The target is an antibiotic biosynthesis monooxygenase from Pseudomonadota, possibly a single domain of it.

Target sequence: MTTMVTLEFPMKDGMQSGFLELLGGALADTRAFDGCIKVETFSETDGSSVLLVEHWKSRKHQEAYFQWRIETGLVALIEPYMAGAPITKYYEIRAE

Starting nanobody, numbered sequentially along its chain: EVQLVESGGGLVQAGGSLRLSCVASGITEPLLDIAWYRQPPGNERDWVATIQGTALWYADSVKGRFTVSRDNAKNTLYLQMNSLEPEDTATYYCWDRDRDIWGQGTLVTVSS

Backbone model:
Amino acid sequence: MTTMVTLEFPMKDGMQSGFLELLGGALADTRAFDGCIKVETFSETDGSSVLLVEHWKSRKHQEAYFQWRIETGLVALIEPYMAGAPITKYYEIRAE
Amino acid sequence: EVQLVESGGGLVQAGGSLRLSCVASGITEPLLDIAWYRQPPGNERDWVATIQGTALWYADSVKGRFTVSRDNAKNTLYLQMNSLEPEDTATYYCWDRDRDIWGQGTLVTVSS
Repeated sequence: MTTMVTLEFPMKDGMQSGFLELLGGALADTRAFDGCIKVETFSETDGSSVLLVEHWKSRKHQEAYFQWRIETGLVALIEPYMAGAPITKYYEIRAE
Repeated sequence: EVQLVESGGGLVQAGGSLRLSCVASGITEPLLDIAWYRQPPGNERDWVATIQGTALWYADSVKGRFTVSRDNAKNTLYLQMNSLEPEDTATYYCWDRDRDIWGQGTLVTVSS
């Protein structure tokens, strides 16, 4: 079942722009990963966070992707930008 | 009712160590996304460390000195604090993100 996923990255002061640049280099692999349908990037206007809105074929596909990122060094790569751990939420797509 | 209780705080000299515990009660599932925060006197609550599944995240100010770990059988989160500095003085809280529950805090005072 197609799942919408939000992934919020709390930003250290002044780090949003550099993080967005990092994402620009990384999201091609995200979009190519098995089960990824769509990824959109949003930046909080006060610089405090970056939000990814993702659509995946299933929650398990996104969990496998995120685990692969963790195993391949995501924490070390992005932790210098972060004011906290990333926040993931999973949503059912509704017809209303 | 789900509750988080921190313990292990106290007075310690600079350079010393403490281990904090955060025990969850009233839960039937493991603690998967749990964090430590701290509030220095007269200041806002600052993020310290998070464990998310197998991923460990640390604030710059504590990296290399603090270690977060989890014992799922005991529903307990630990914070091992080494090489303590006076700037580490704060009330330390654990937070279960999935349940949005905070503990009441444990005070750590680091003296010179």

Nothing here comes from a binding experiment; every structure and outcome is a computed prediction.

The first design carries D98F in the binder's CDR3, where the aspartate has no lasting contact with the target. The mutation is predicted to weaken binding. F98 settles against the target's helical E63, F66, Q67 and I70, but the pose shifts. The binder's W47 leaves target A83 and G84, and its Q52 loses a hydrogen bond to the backbone of target P86. The new contacts probably do not repay these losses, and the starting design remains the running best.

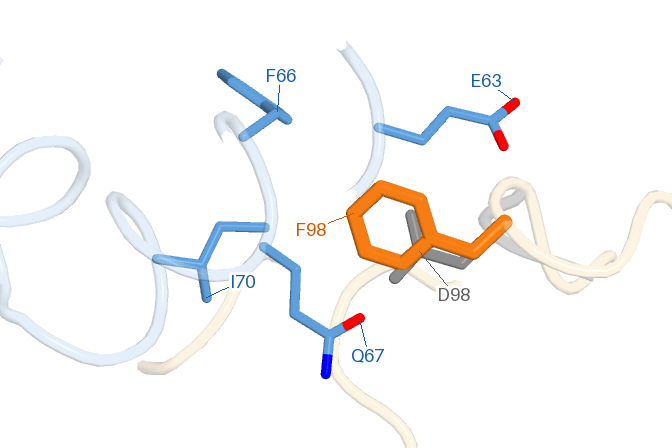
D98F near target E63, F66, Q67 and I70, with the old binder laid onto the new pose; old side chains are gray, new ones orange and target residues blue. In every panel, a dashed line is a polar contact in that particular model; the text goes by what most predictions agree on, which may be fewer bonds.

T50S+G53Y+R97Q alters both CDR2 and CDR3. Beforehand, T50 rests on target A85, G53 has no steady partner, and R97 lies against target I87 while hydrogen bonding to the T88 backbone. Given these mutations, the model expects improved binding. S50 only grazes A85, Y53 brushes target E63 and Q67, and Q97 keeps I87 without the hydrogen bond. These contacts do not explain the gain, and no single mutation can take the credit. All three carry forward as the running best.

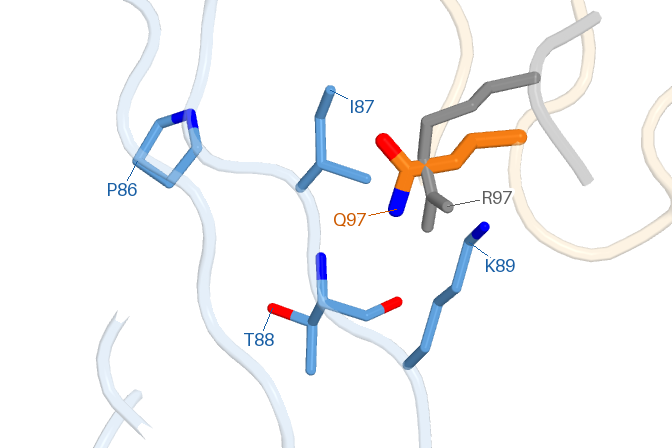
R97Q beside target P86, I87, T88 and K89.

Q52L replaces a CDR2 glutamine that touches the target's loop residues A85 and P86 and hydrogen bonds to the P86 backbone. This variant's predicted binding is weaker than that of the running best. Leucine reaches target F66 and stays against P86, but its side chain cannot hydrogen bond, which is the likely cost.

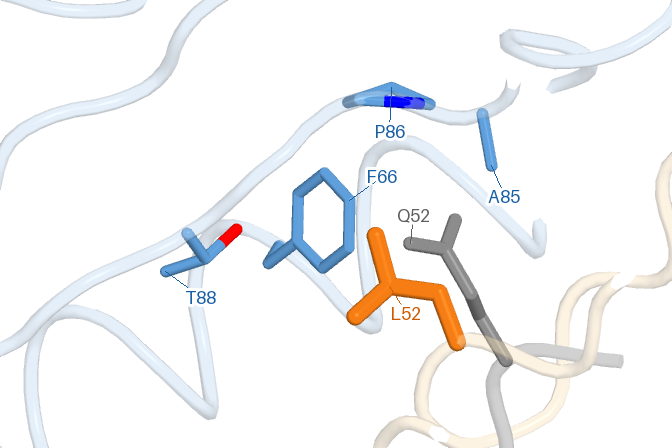
Q52L among target F66, A85, P86 and T88.

A55V enlarges a CDR2 alanine that sits against the target's helical I70. Modelled binding suffers badly. Valine touches both I70 and V75 on the target, yet the binder's Y58 loses its backbone hydrogen bond to target E79. The branched side chain may hold CDR2 slightly away from the helices.

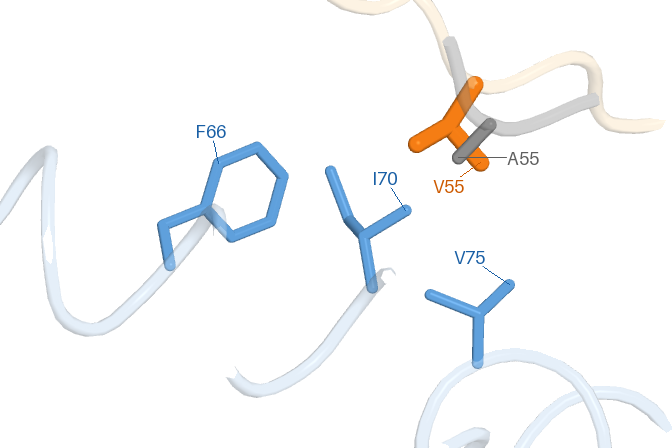
A55V facing target F66, I70 and V75.

Q52Y+L56R+Y58H changes the glutamine bonded to target P86, a leucine that skims target V75 and E79, and the tyrosine whose backbone bonds to E79. Predicted affinity is lower than for the running best. Y52 meets target F66, A85 and P86 and hydrogen bonds to T88, while R56 finds no stable partner and H58 scarcely reaches E79. The binder's A55 leaves target I70, and its K63 nears the like-charged target K12. Losing the original hydrogen bonds may matter, but the causes cannot be separated.

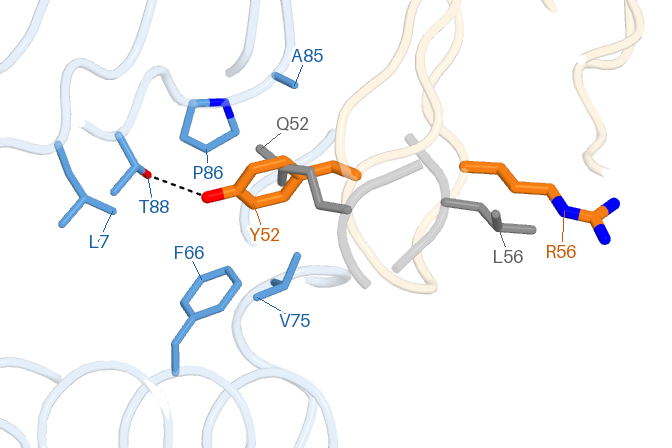
Q52Y and L56R with target F66, V75, A85, P86 and T88.

In S50Y+T54D+Y58F, the outgoing serine lightly touches target A85, the threonine lightly touches target Q67 and I70, and the tyrosine makes the backbone bond to E79. The prediction flags a steep drop in affinity. No reliable pose emerges, so there are no new contacts to read. Crowding by a tyrosine at position 50 is one possible cause.

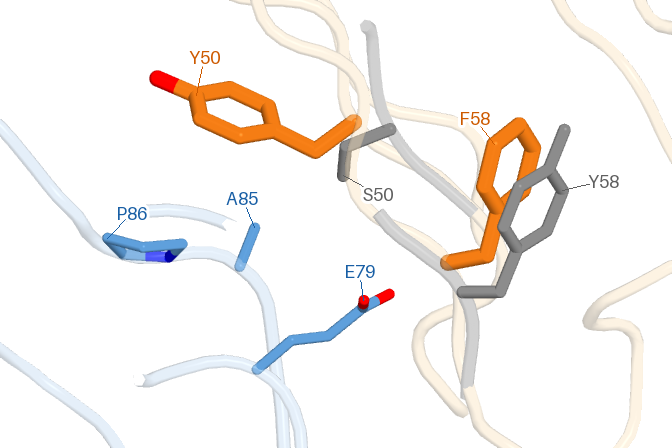
S50Y and Y58F near target E79, A85 and P86.

S50L+A55S+L56F replaces the binder's contact with target I70 at position 55, along with faint contacts to A85 at position 50 and to V75 and E79 at position 56. The combination greatly weakens predicted binding. The model again cannot place the binder with confidence. Added bulk at 50 or 56 and added polarity at 55 are all plausible liabilities.

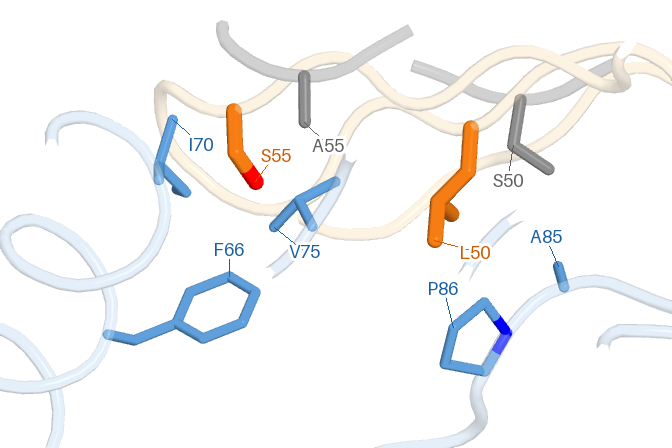
A55S and S50L with target F66, I70, V75, A85 and P86.

A55M puts a long, flexible side chain in place of the alanine against target I70. With this mutation, the model expects sharply diminished binding and finds no trustworthy pose. Taken with the valine result, this suggests that the site has little spare room, even for a side chain that can bend.

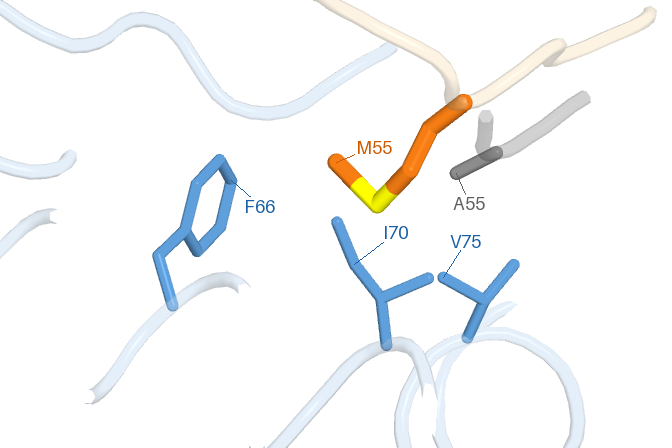
A55M near target F66, I70 and V75.

Q97T shortens the CDR3 residue that leans on I87 in a target strand. The variant's computed binding is stronger than that of the running best. T97 itself makes no persistent contact, but in CDR2 the binder's Q52 now meets target F66, and Y53 settles against target Q67 and I70. The benefit seems indirect, with a shorter residue perhaps letting CDR2 seat more closely. This design becomes the running best.

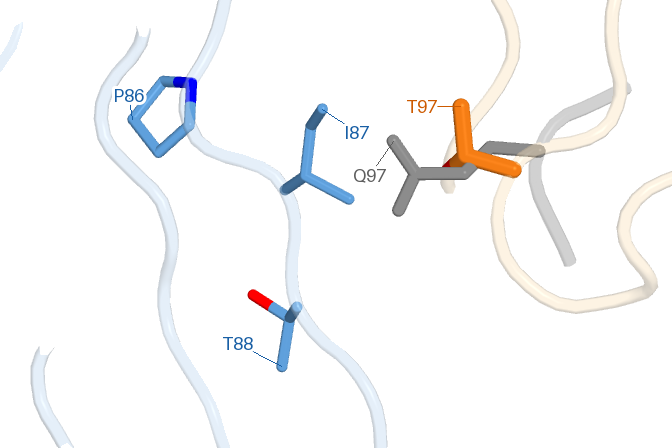
Q97T beside target P86, I87 and T88.

Y53F removes the hydroxyl from the CDR2 tyrosine, which now lies along target F66, Q67 and I70. Predicted binding suffers. The ring keeps F66 and I70 but trades Q67 for E63, and the binder's W57 loses touch with target L74. The hydroxyl may help position the ring on this partly polar helix, although no hydrogen bond from it is seen.

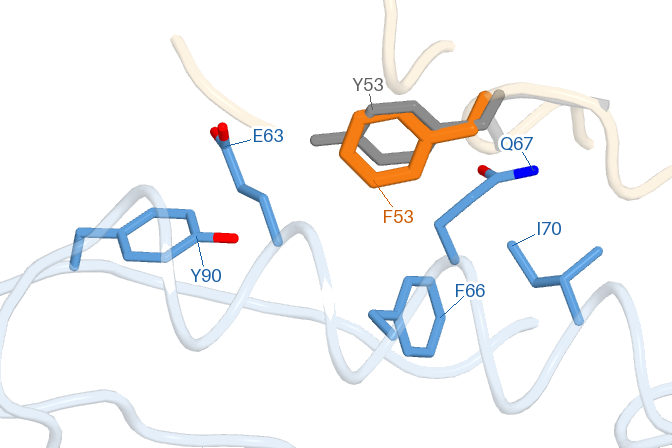
Y53F with target E63, F66, Q67, I70 and Y90.

S50M+A55Y+L56W enlarges the alanine on target I70 and the residues that just reach target A85 and V75. Expected affinity is far lower than for the running best. M50 rests on A85, and Y55 spreads over target I70, V75 and A76 with a hydrogen bond to E79, while W56 gains no steady contact. Meanwhile the binder's W47 loses target A83, W57 loses L74, and Y58 loses its bond to E79. Bulk at 55 is a likely contributor, given the single mutations there.

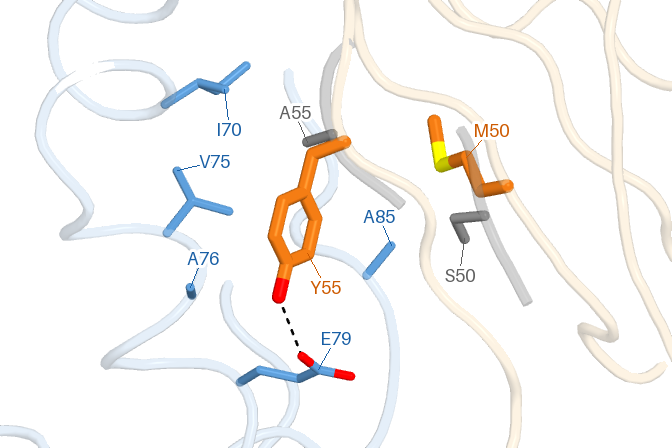
A55Y and S50M among target I70, V75, A76, E79 and A85.

A55I swaps the alanine on target I70 for a larger, branched hydrophobe. The computed affinity falls a long way. Isoleucine reaches target F66, I70 and V75, but the binder's Q52 loses F66 and Y53 loses Q67 and I70. These are the very contacts that arrived with Q97T, so I55 appears to gain its own at its neighbors' expense.

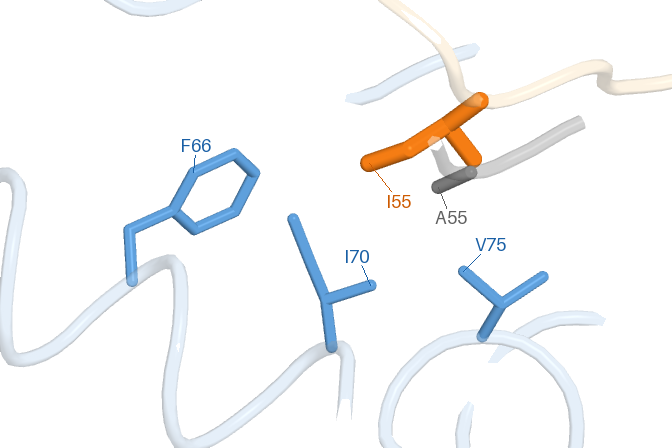
A55I facing target F66, I70 and V75.

Q52M replaces the glutamine that touches target F66 and bonds to the P86 backbone. It is predicted to weaken binding severely. Methionine covers target F66, A85 and P86 without the hydrogen bond, and the binder also loses Y53's contact with Q67, W57's with L74 and Y58's bond to E79. Since methionine is close to glutamine in length, the missing amide is the probable cause.

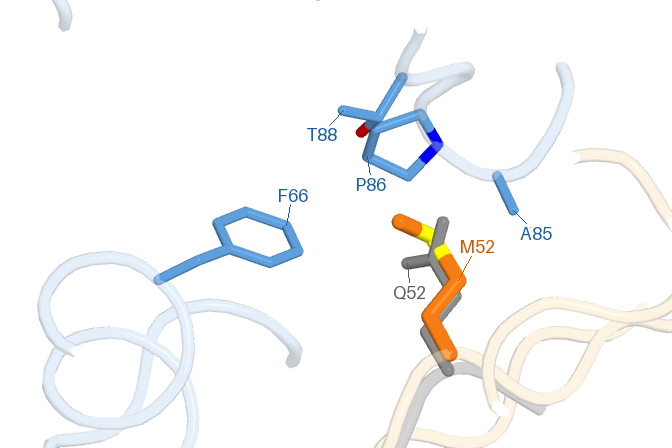
Q52M among target F66, A85, P86 and T88.

S50T restores the starting threonine where serine makes only glancing contact with target A85. Given this mutation, the model expects better binding. T50 sits properly against A85, its extra methyl group presumably filling a small gap. The backbone bond from the binder's Y58 to target E79 disappears, so that bond is evidently dispensable and unlikely to explain earlier losses alone. The design becomes the running best.

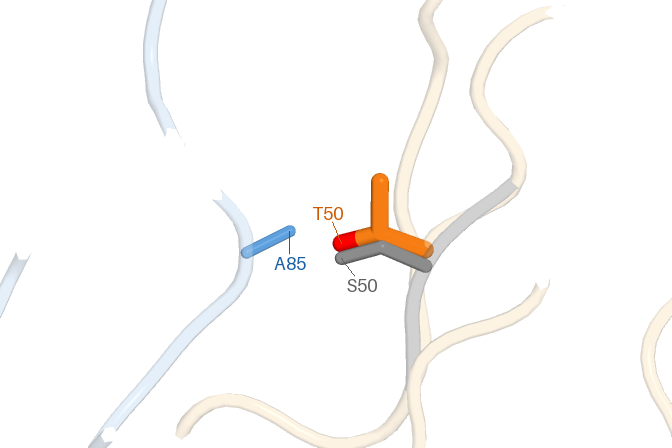
S50T next to target A85.

A55S, this time alone, adds a hydroxyl to the alanine against target I70. Its predicted binding is much weaker than that of the running best. Serine only skims target I70 and V75, and the binder's K63 approaches the like-charged target K12. A polar group probably suits this hydrophobic patch poorly, so small size is not enough.

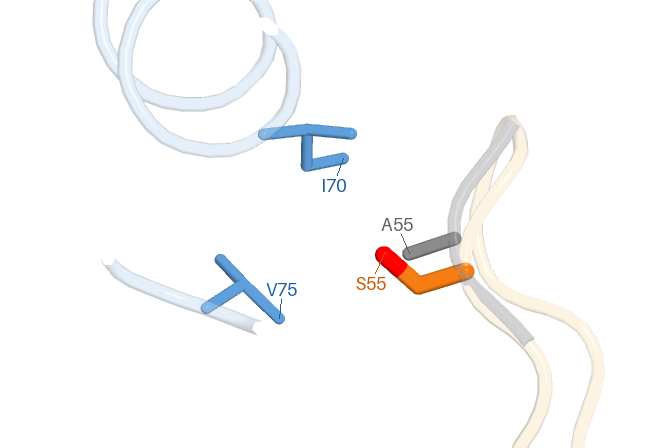
A55S beside target I70 and V75.

D98F returns in the current background, where the binder's aspartate forms a salt bridge with target R59. Modelled binding is essentially unaffected. F98 lies against target T88 and Y90, apparently an even trade for the salt bridge, and the running best keeps D98. The same mutation met the helix in the first design, so its effect seems to depend on the surrounding residues.

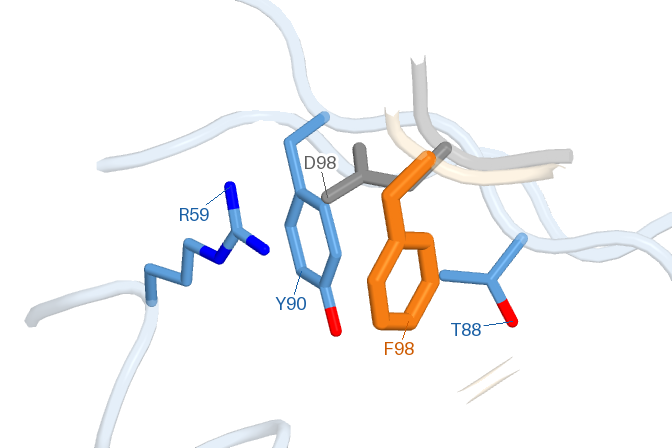
D98F with target R59, T88 and Y90.

T50I+Y53N+L56S replaces the threonine on target A85, the tyrosine along target F66, Q67 and I70, and the leucine at the edge of target V75. Predicted affinity is far below that of the running best, and no dependable pose is found. Losing the aromatic ring and crowding position 50 could both contribute, but neither is isolated here.

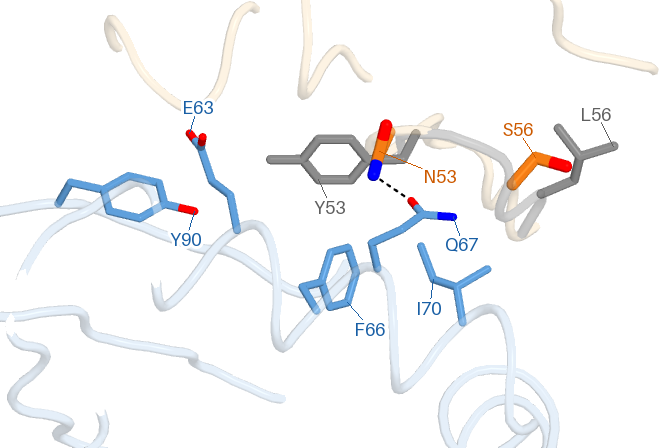
Y53N and L56S near target E63, F66, Q67, I70 and Y90.

The best design overall is the one reached with S50T, which differs from the start by G53Y+R97T. It is predicted to bind far better than the starting nanobody, with a confidently modelled interface.

Final sequence: EVQLVESGGGLVQAGGSLRLSCVASGITEPLLDIAWYRQPPGNERDWVATIQYTALWYADSVKGRFTVSRDNAKNTLYLQMNSLEPEDTATYYCWDTDRDIWGQGTLVTVSS

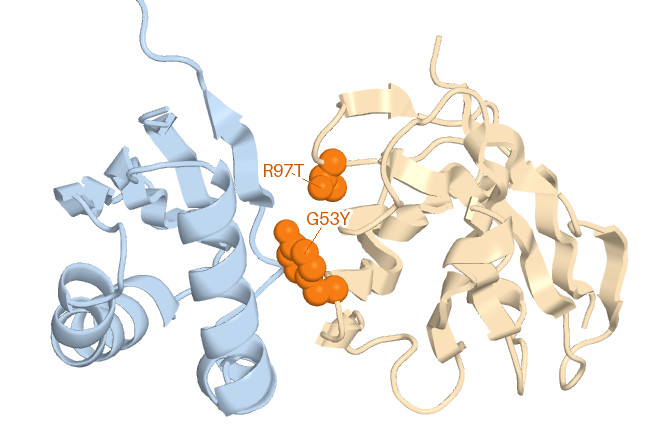
The whole final complex, with the target pale blue, the binder pale orange and side chains that differ from the start as orange spheres.

The predictions favor a binder whose CDR2 fits closely between the target's helices and its A83 to P86 loop. Position 50 does best with threonine against A85. Position 52 favors glutamine, whose amide bonds to the P86 backbone, and position 53 favors tyrosine over phenylalanine along F66, Q67 and I70. Position 55 needs a small, nonpolar side chain against I70, and every replacement for alanine fares much worse. In CDR3, the short threonine is preferred to glutamine at 97, while 98 accepts aspartate or phenylalanine in the final background.

Several binder residues contribute contacts but are never varied, so their preferences remain open. W57 spans target V75, I78, E79, A85 and P86, W47 covers A83 and G84, and W95 meets I87. The framework's D60 and K63 form salt bridges with target K12 and E79.

The predictions argue against bulk or polarity at 55 and against a hydrophobic replacement at 52. Residues larger than threonine at 50 are also suspect, though they appear only in combinations. On this target, a side chain that gains contacts of its own often lowers predicted binding when it unseats its neighbors.